Q: The target is a polyketide cyclase: MKKFEAQVSLMTGKSDKEIWDIWTDIANWTKWDDSTKVEIDGAFQVGSTIRCHTEGDDEPRCMTIVSVKENEEFTDQTVLPFGKITTSHIIKSFEGNIQVTHKIVAEMNDDMAAMFGTEIFPHIQSGIFEALNRLINL

The starting nanobody, numbered sequentially, is: DVQLQESGGGLVQAGGSLRLSCAASGSISRRLVVGWWRQAPGKEREFVARIFRSSTTDLADSVKGRFTISIDSAENTLALQMNRLKPEDTAVYYCFAIGFSEYWGQGTQVTVSS

Co-folded model of the target and the binder:
Amino acid sequence: MKKFEAQVSLMTGKSDKEIWDIWTDIANWTKWDDSTKVEIDGAFQVGSTIRCHTEGDDEPRCMTIVSVKENEEFTDQTVLPFGKITTSHIIKSFEGNIQVTHKIVAEMNDDMAAMFGTEIFPHIQSGIFEALNRLINL
Amino acid sequence: DVQLQESGGGLVQAGGSLRLSCAASGSISRRLVVGWWRQAPGKEREFVARIFRSSTTDLADSVKGRFTISIDSAENTLALQMNRLKPEDTAVYYCFAIGFSEYWGQGTQVTVSS
């Protein structure tokens, strides 16, 4: 089992409620995320599945919500045949401003880790910064 | 969904060759891993060969030097060239693809007679 981590934290003038409303407005994730379509099966709650469609992929990425603390954080997980990706989304107050963090932890089977680290993870690293930057500038 | 369909199996004498093909409904070259597994009667399914998106190939020791795996991007097919076949290569051969999910074909029978 090999672990890959990436994290971005940005300060914003938006309130915690504004950020929360952006995160929970699933259909409009395409305004900040590189998805072409995003859907959720049911309410925004633990156990619900978010489906992200990306141009060029034949199937969506299915992410299960595993933790929700309104106006504070939510966490999702993607289970893959060769590993698991956990994405954390966190709001913290910092000297009267709001800090928003997106963090990815990918855990990969040893025989798939080199390919993942070479072919996939670099795009994840650049993508999380660009997505969060767009999000705070909505 | 990705659909996978194998072809090219059959009966061949030991020392002969066969070429298996796997057609996919989606892009094979965009998959993280594509490849072949096989299952002989009464045995567990075993790894044969795979190609990673990086074009790196990996072959089971038992087939190195005899089998070659390749992708034809223009036809969107995965191929397994099997040379110098032995009776122990007799099995059902399955195409597989891995991305966010795992997909398998229904298999094609390869029988190598002595």

A: All structures and outcomes here are predictions, with no experiments behind them.

Q: Round 1 makes G26M+S54N in the binder. Gly26 grazes the target's Asp58, and Ser54 rests against its Glu119. What happens?

A: The pair is predicted to be neutral, so the start remains the running best. Both contacts persist, and binder Arg31 gains a salt bridge to target Glu59.

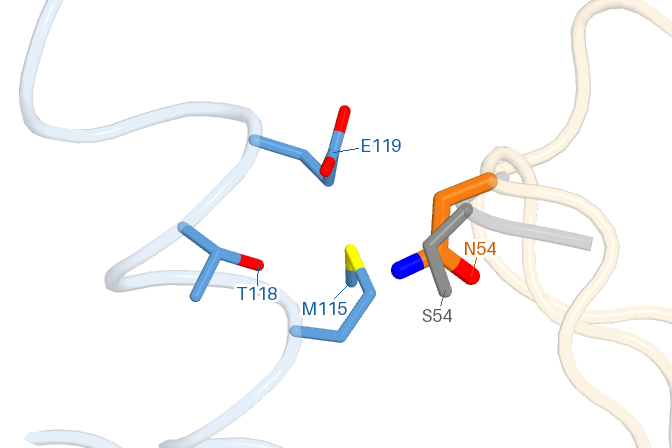
S54N, with the old side chain gray, the new one orange, and target Met115, Thr118 and Glu119 blue. Each close-up shows one of several predicted models, with close polar atoms joined by dashes; some don't hold up in repeat predictions, and the text doesn't count them.

Q: Round 2 is F52T+G99P. Phe52 lies against target Met112 and Met115, while Gly99 skims Glu59, Leu80, Pro81 and Phe82.

A: This is computed to be unfavorable, with no reliable binding pose. Threonine may cover the methionines poorly, or proline may distort CDR3.

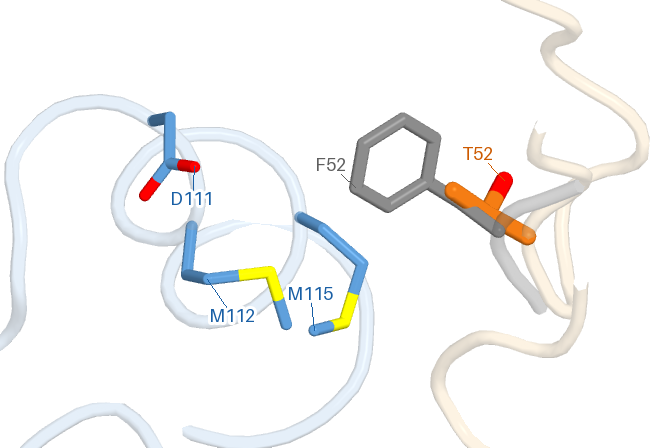
F52T overlaid on the earlier pose, near target Asp111, Met112 and Met115.

Q: Round 3 tries L32I+G99Y, changing that glycine and Leu32, which meets target Phe82, Met115 and Ile120.

A: It is predicted to be harmless, but is not kept. Ile32 preserves those hydrophobic contacts, and Tyr99 hydrogen-bonds to target Asp57 without evident benefit.

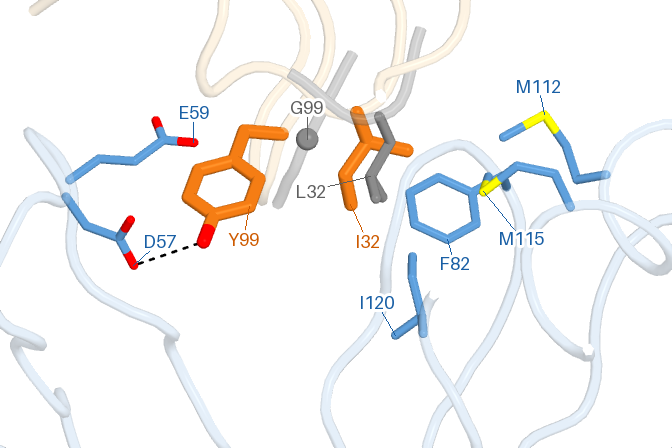
L32I+G99Y among target Asp57, Glu59, Phe82, Met115 and Ile120.

Q: What about round 4, R50K+S54Y+I98S+G99R? Arg50 forms a salt bridge with target Asp111, and Ile98 sits against Pro81 and Phe82.

A: The set is predicted to be harmful, and the pose becomes uncertain. Polar serine may suit that hydrophobic patch badly, though no mutation is isolated.

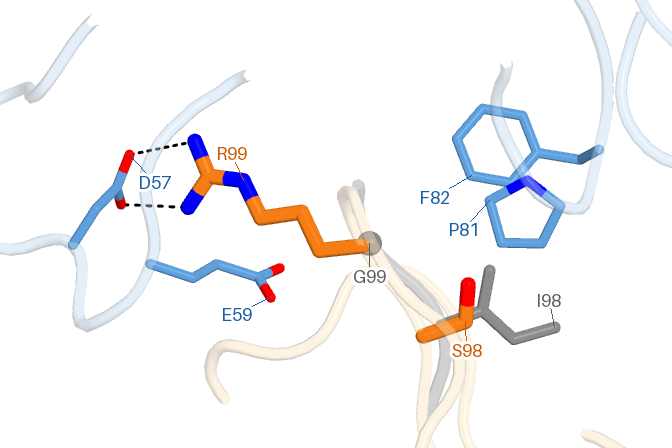
I98S+G99R near target Asp57, Glu59, Pro81 and Phe82.

Q: Round 5 alters CDR1 with S27N+R31Y+L32D+V33Y. Ser27 brushes target Asp58, Arg31 pairs with it, and Leu32 and Val33 meet the hydrophobic surface around Met112 and Met115.

A: That is computed to be strongly unfavorable, leaving no dependable pose. Losing the salt bridge or crowding target Met112 could contribute.

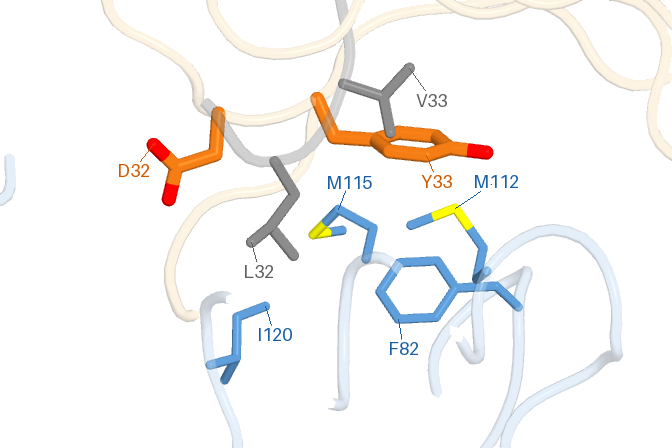
L32D+V33Y near target Phe82, Met112, Met115 and Ile120.

Q: And round 6, R30P+F52I? Arg30 hydrogen-bonds to the backbone of target Gly56, and Phe52 covers the two methionines.

A: These are predicted to be deleterious, with the binder's placement unclear. Both Phe52 replacements suggest that its broad ring matters, but each comes with a proline that could be responsible.

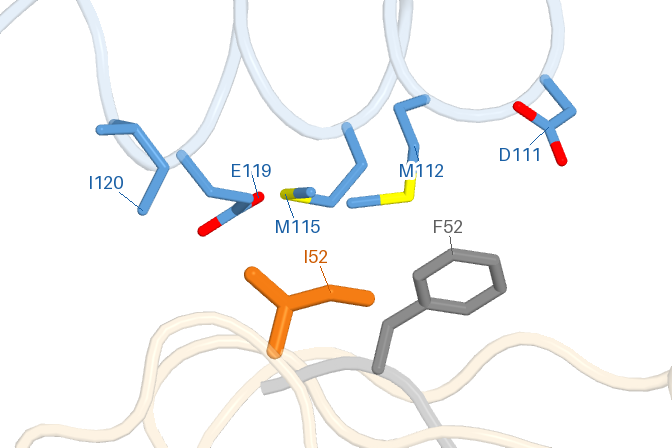
F52I near target Asp111, Met112 and Met115.

Q: Round 7 is G26R+L32D+R53S+G99K. Leu32 has its hydrophobic contacts, Arg53 grazes target Ile120, and both glycines touch only lightly.

A: The net effect is predicted to be neutral, so the start stays. Asp32 and Ser53 make no lasting contact, but Arg26 meets target Asp58 and Lys99 forms a salt bridge with Asp57. Charge pairing may offset the lost packing.

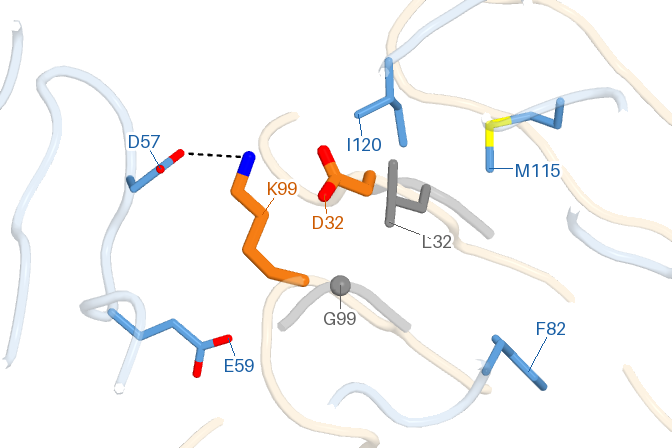
L32D+G99K among target Asp57, Glu59, Phe82, Met115 and Ile120.

Q: Round 8 brings R31K+L32V+F100Y. Arg31 pairs with target Asp58, and Leu32 occupies the hydrophobic patch. Phe100 lies along target Glu59, Pro60, Arg61 and Leu80, its backbone hydrogen-bonded to Glu59.

A: This is predicted to be helpful and becomes the running best. Lys31 and Tyr100 keep the old contacts, while Val32 retains target Phe82 and Met115 but loses Ile120. The contacts do not explain the gain.

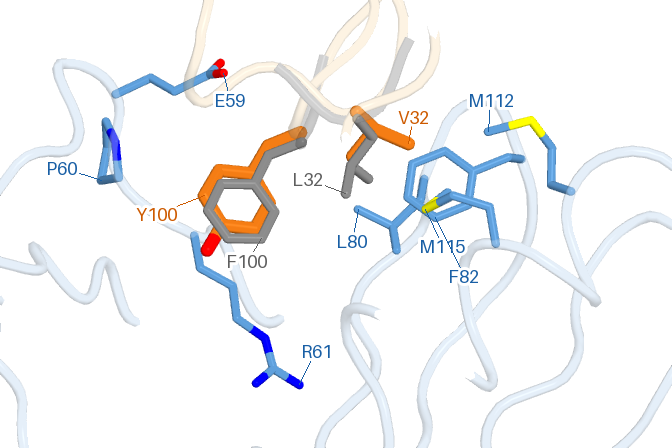
L32V+F100Y near target Glu59, Pro60, Arg61, Leu80, Phe82 and Met115.

Q: Round 9, V32L+S54G+Y100N, revisits two of those positions and the serine against target Glu119. How does it fare?

A: It is computed to be unfavorable. Leu32 trades target Met115 for Ile120, and Gly54 hardly reaches Glu119. Asn100 hydrogen-bonds to the target's Glu59 backbone but rests only against Arg61, so losing the ring is a plausible cost.

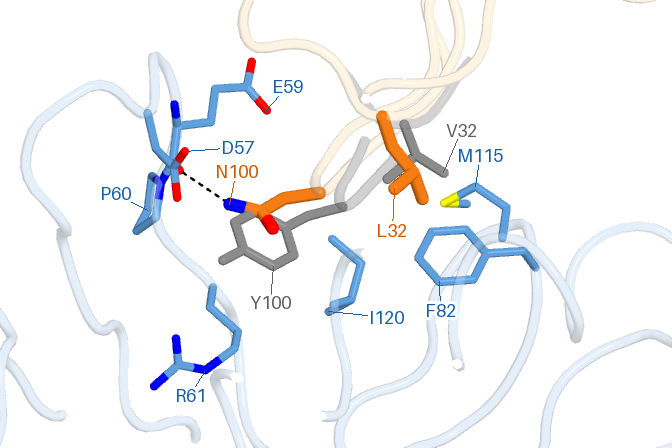
V32L+Y100N near target Glu59, Pro60, Arg61, Phe82 and Ile120.

Q: Round 10 is G26Y+K31N+V32I+S54L. Gly26 now hydrogen-bonds through its backbone to target Asp58, Lys31's partner. Val32 meets target Phe82 and Met115, and Ser54 meets Glu119.

A: The combination is predicted to be very harmful and yields no trustworthy pose. As in round 5, removing the positive charge at binder position 31 may matter.

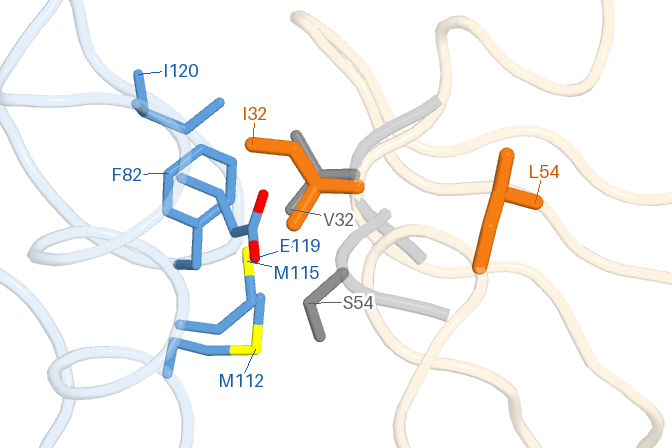
V32I+S54L near target Phe82, Met115, Glu119 and Ile120.

Q: In round 11, Y100D+Y103F replaces two tyrosines that both contact and hydrogen-bond to target Glu59.

A: That is predicted to be severely deleterious, with no settled pose. Aspartate may be repelled by the target's acidic loop, and phenylalanine lacks a hydrogen-bonding hydroxyl.

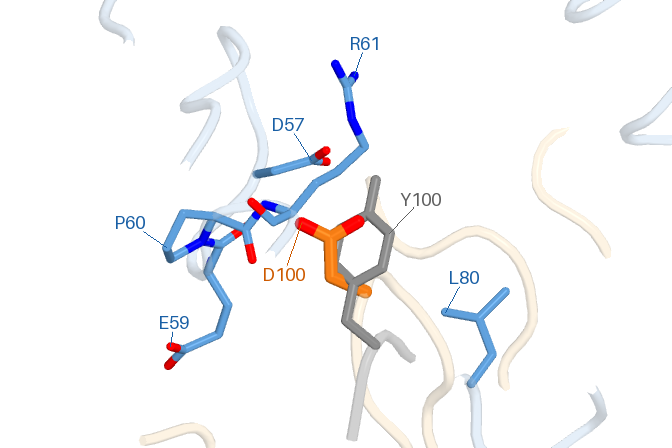
Y100D near target Asp57, Glu59, Pro60, Arg61 and Leu80.

Q: What of round 12, R53K+G99K? Arg53 skims target Ile120, and Gly99 still only brushes Glu59 and the Pro81 loop.

A: The pair is computed to be favorable and is carried forward. Lys99 forms a salt bridge with target Asp57, while Lys53 grazes Met115 and Ile120. Binder Val2 and Ser25 gain contacts with target Glu59 and Asp58, respectively. The new charge pair seems the likeliest contributor, though it is not isolated.

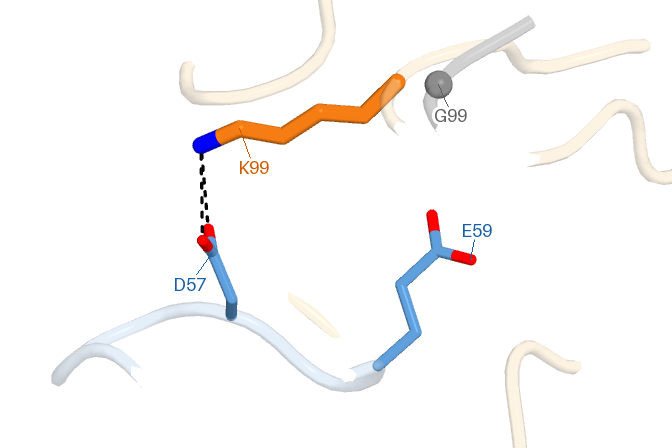
G99K beside target Asp57 and Glu59.

Q: Round 13 tries G26K+R50G. Gly26 has its backbone bond to target Asp58, and Arg50 currently has no stable contact.

A: This is predicted to be highly harmful. Lys26 loses that bond, Gly50 stays detached, and binder Val2 and Ser25 also let go of target Asp58. Glycine may permit a backbone shape that supports this arrangement.

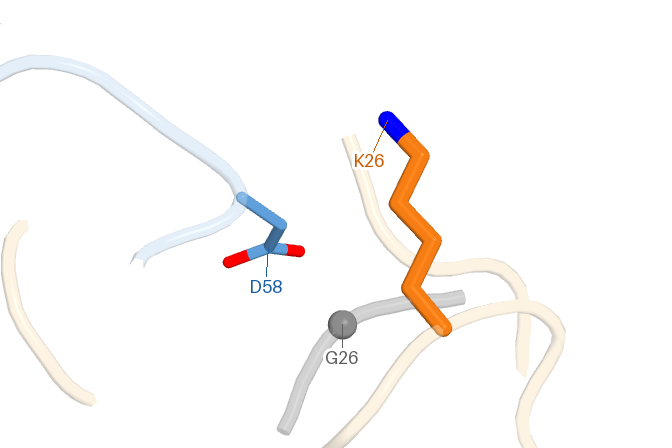
G26K beside target Asp58.

Q: Round 14, G26N+R50G+S54M, changes the same two residues plus the serine touching target Glu119.

A: It too is computed to be strongly unfavorable, and the pose is unresolved. Both rounds remove binder Gly26 and Arg50, so either loss could be responsible.

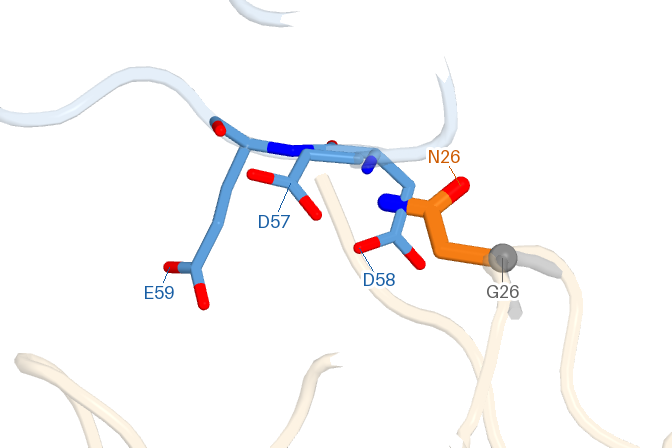
G26N overlaid on the earlier pose, near target Asp57, Asp58 and Glu59.

Q: And S27T+S54G in round 15? Ser27 now grazes target Gly56, while Ser54 still meets Glu119.

A: These are predicted to be beneficial and join the running best. Thr27 nestles against target Gly56 and hydrogen-bonds to its backbone through both backbone and side chain, which may anchor CDR1. Gly54 largely releases target Glu119, and binder Lys53 takes up that contact.

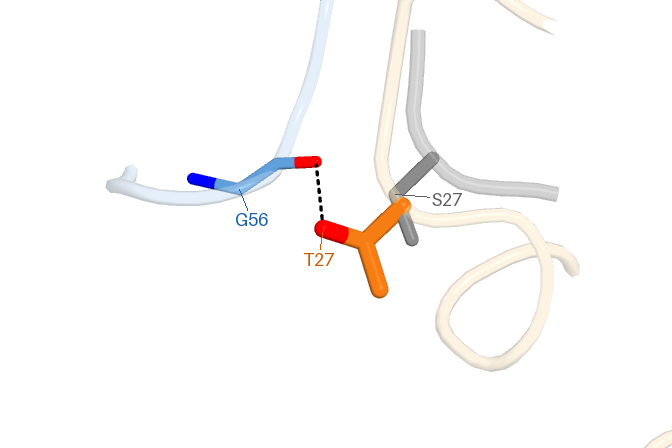
S27T beside target Gly56.

Q: Round 16 is Y100S+Y103I, again at the tyrosines holding target Glu59.

A: The change is predicted to be highly deleterious, with no credible pose. Alongside rounds 9 and 11, it suggests that this target loop needs aromatic cover, particularly from binder position 100.

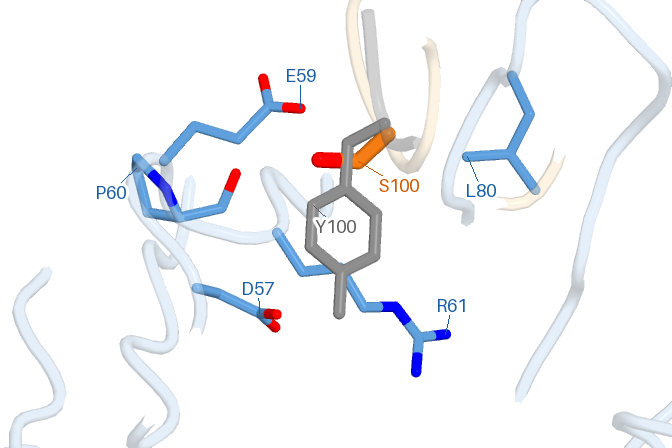
Y100S overlaid on the earlier pose, near target Glu59, Pro60, Arg61 and Leu80.

Q: Round 17 makes I28L+R30S+I98V+S101V. Ile28 has no regular partner, and Arg30 touches target Gly56 and pairs with Asp57. Ile98 meets target Pro81 and Phe82, while Ser101 brushes Glu59 and Pro81.

A: Together they are predicted to be helpful, and all are kept. Leu28 stays detached, Ser30 loses the salt bridge, Val98 retains its contacts and Val101 presses against target Glu59. Binder Thr27, Arg50 and Tyr100 gain bonds to target Asp58, Asp111 and Asp57, respectively. These may outweigh the contacts lost at binder positions 2, 25, 26 and 30.

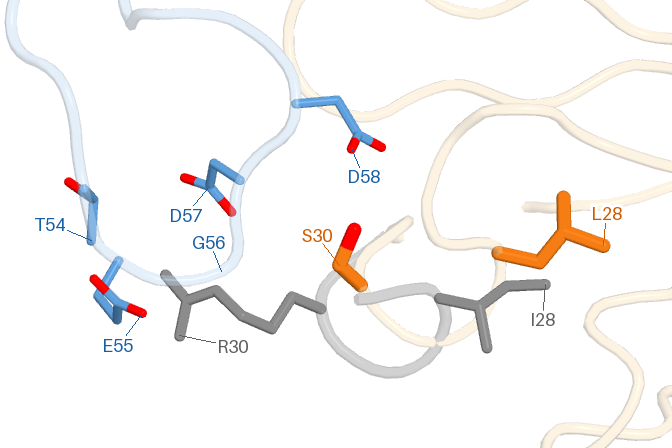
I28L+R30S near target Gly56, Asp57 and Asp58.

Q: Round 18 is K99R+E102R. Lys99 pairs with target Asp57, and Glu102 lies against Pro81.

A: That is computed to be very unfavorable. Both arginines preserve the old contacts, which leaves the result unexplained.

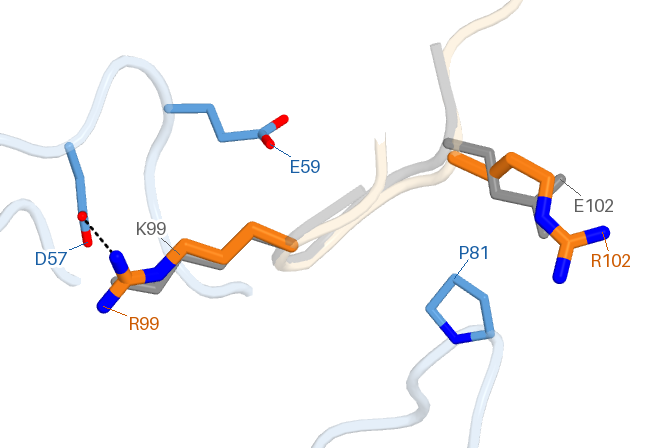
K99R+E102R near target Asp57, Glu59 and Pro81.

Q: Which design is best overall?

A: The round 17 design, whose predicted interface is confident and far better than the start's. It carries S27T+I28L+R30S+R31K+L32V+R53K+S54G+I98V+G99K+F100Y+S101V.

Its sequence is: DVQLQESGGGLVQAGGSLRLSCAASGTLSSKVVVGWWRQAPGKEREFVARIFKGSTTDLADSVKGRFTISIDSAENTLALQMNRLKPEDTAVYYCFAVKYVEYWGQGTQVTVSS

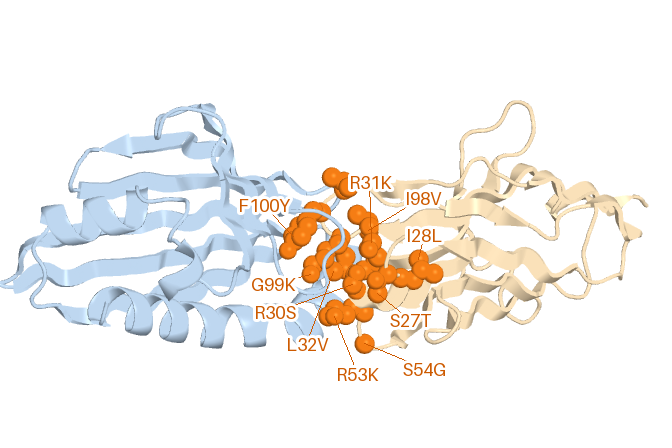
The final complex, target pale blue and binder pale orange, with changed side chains as orange spheres.

Q: What does this target want from a binder?

A: At the target's acidic loop, the predictions favor positive charges and hydrogen bonds: binder Lys31 to Asp58, Lys99 to Asp57, and Thr27 alongside. Binder Tyr100 and Tyr103 hold target Glu59, with Tyr100 also covering Pro60, Arg61 and Leu80.

They favor nonpolar side chains on the hydrophobic surface. Binder Val32, Val33, Phe52 and Val98 together cover target Pro81, Phe82, Met112, Met115 and Ile120, while binder Arg50 pairs with nearby Asp111.

They disfavor small polar residues at binder position 100, uncharged ones at 31, replacing Arg50, Phe52 or Tyr103, and arginines at both 99 and 102. Gly26 is also safer kept. Since the mutations always come in groups, each single-position preference remains an inference.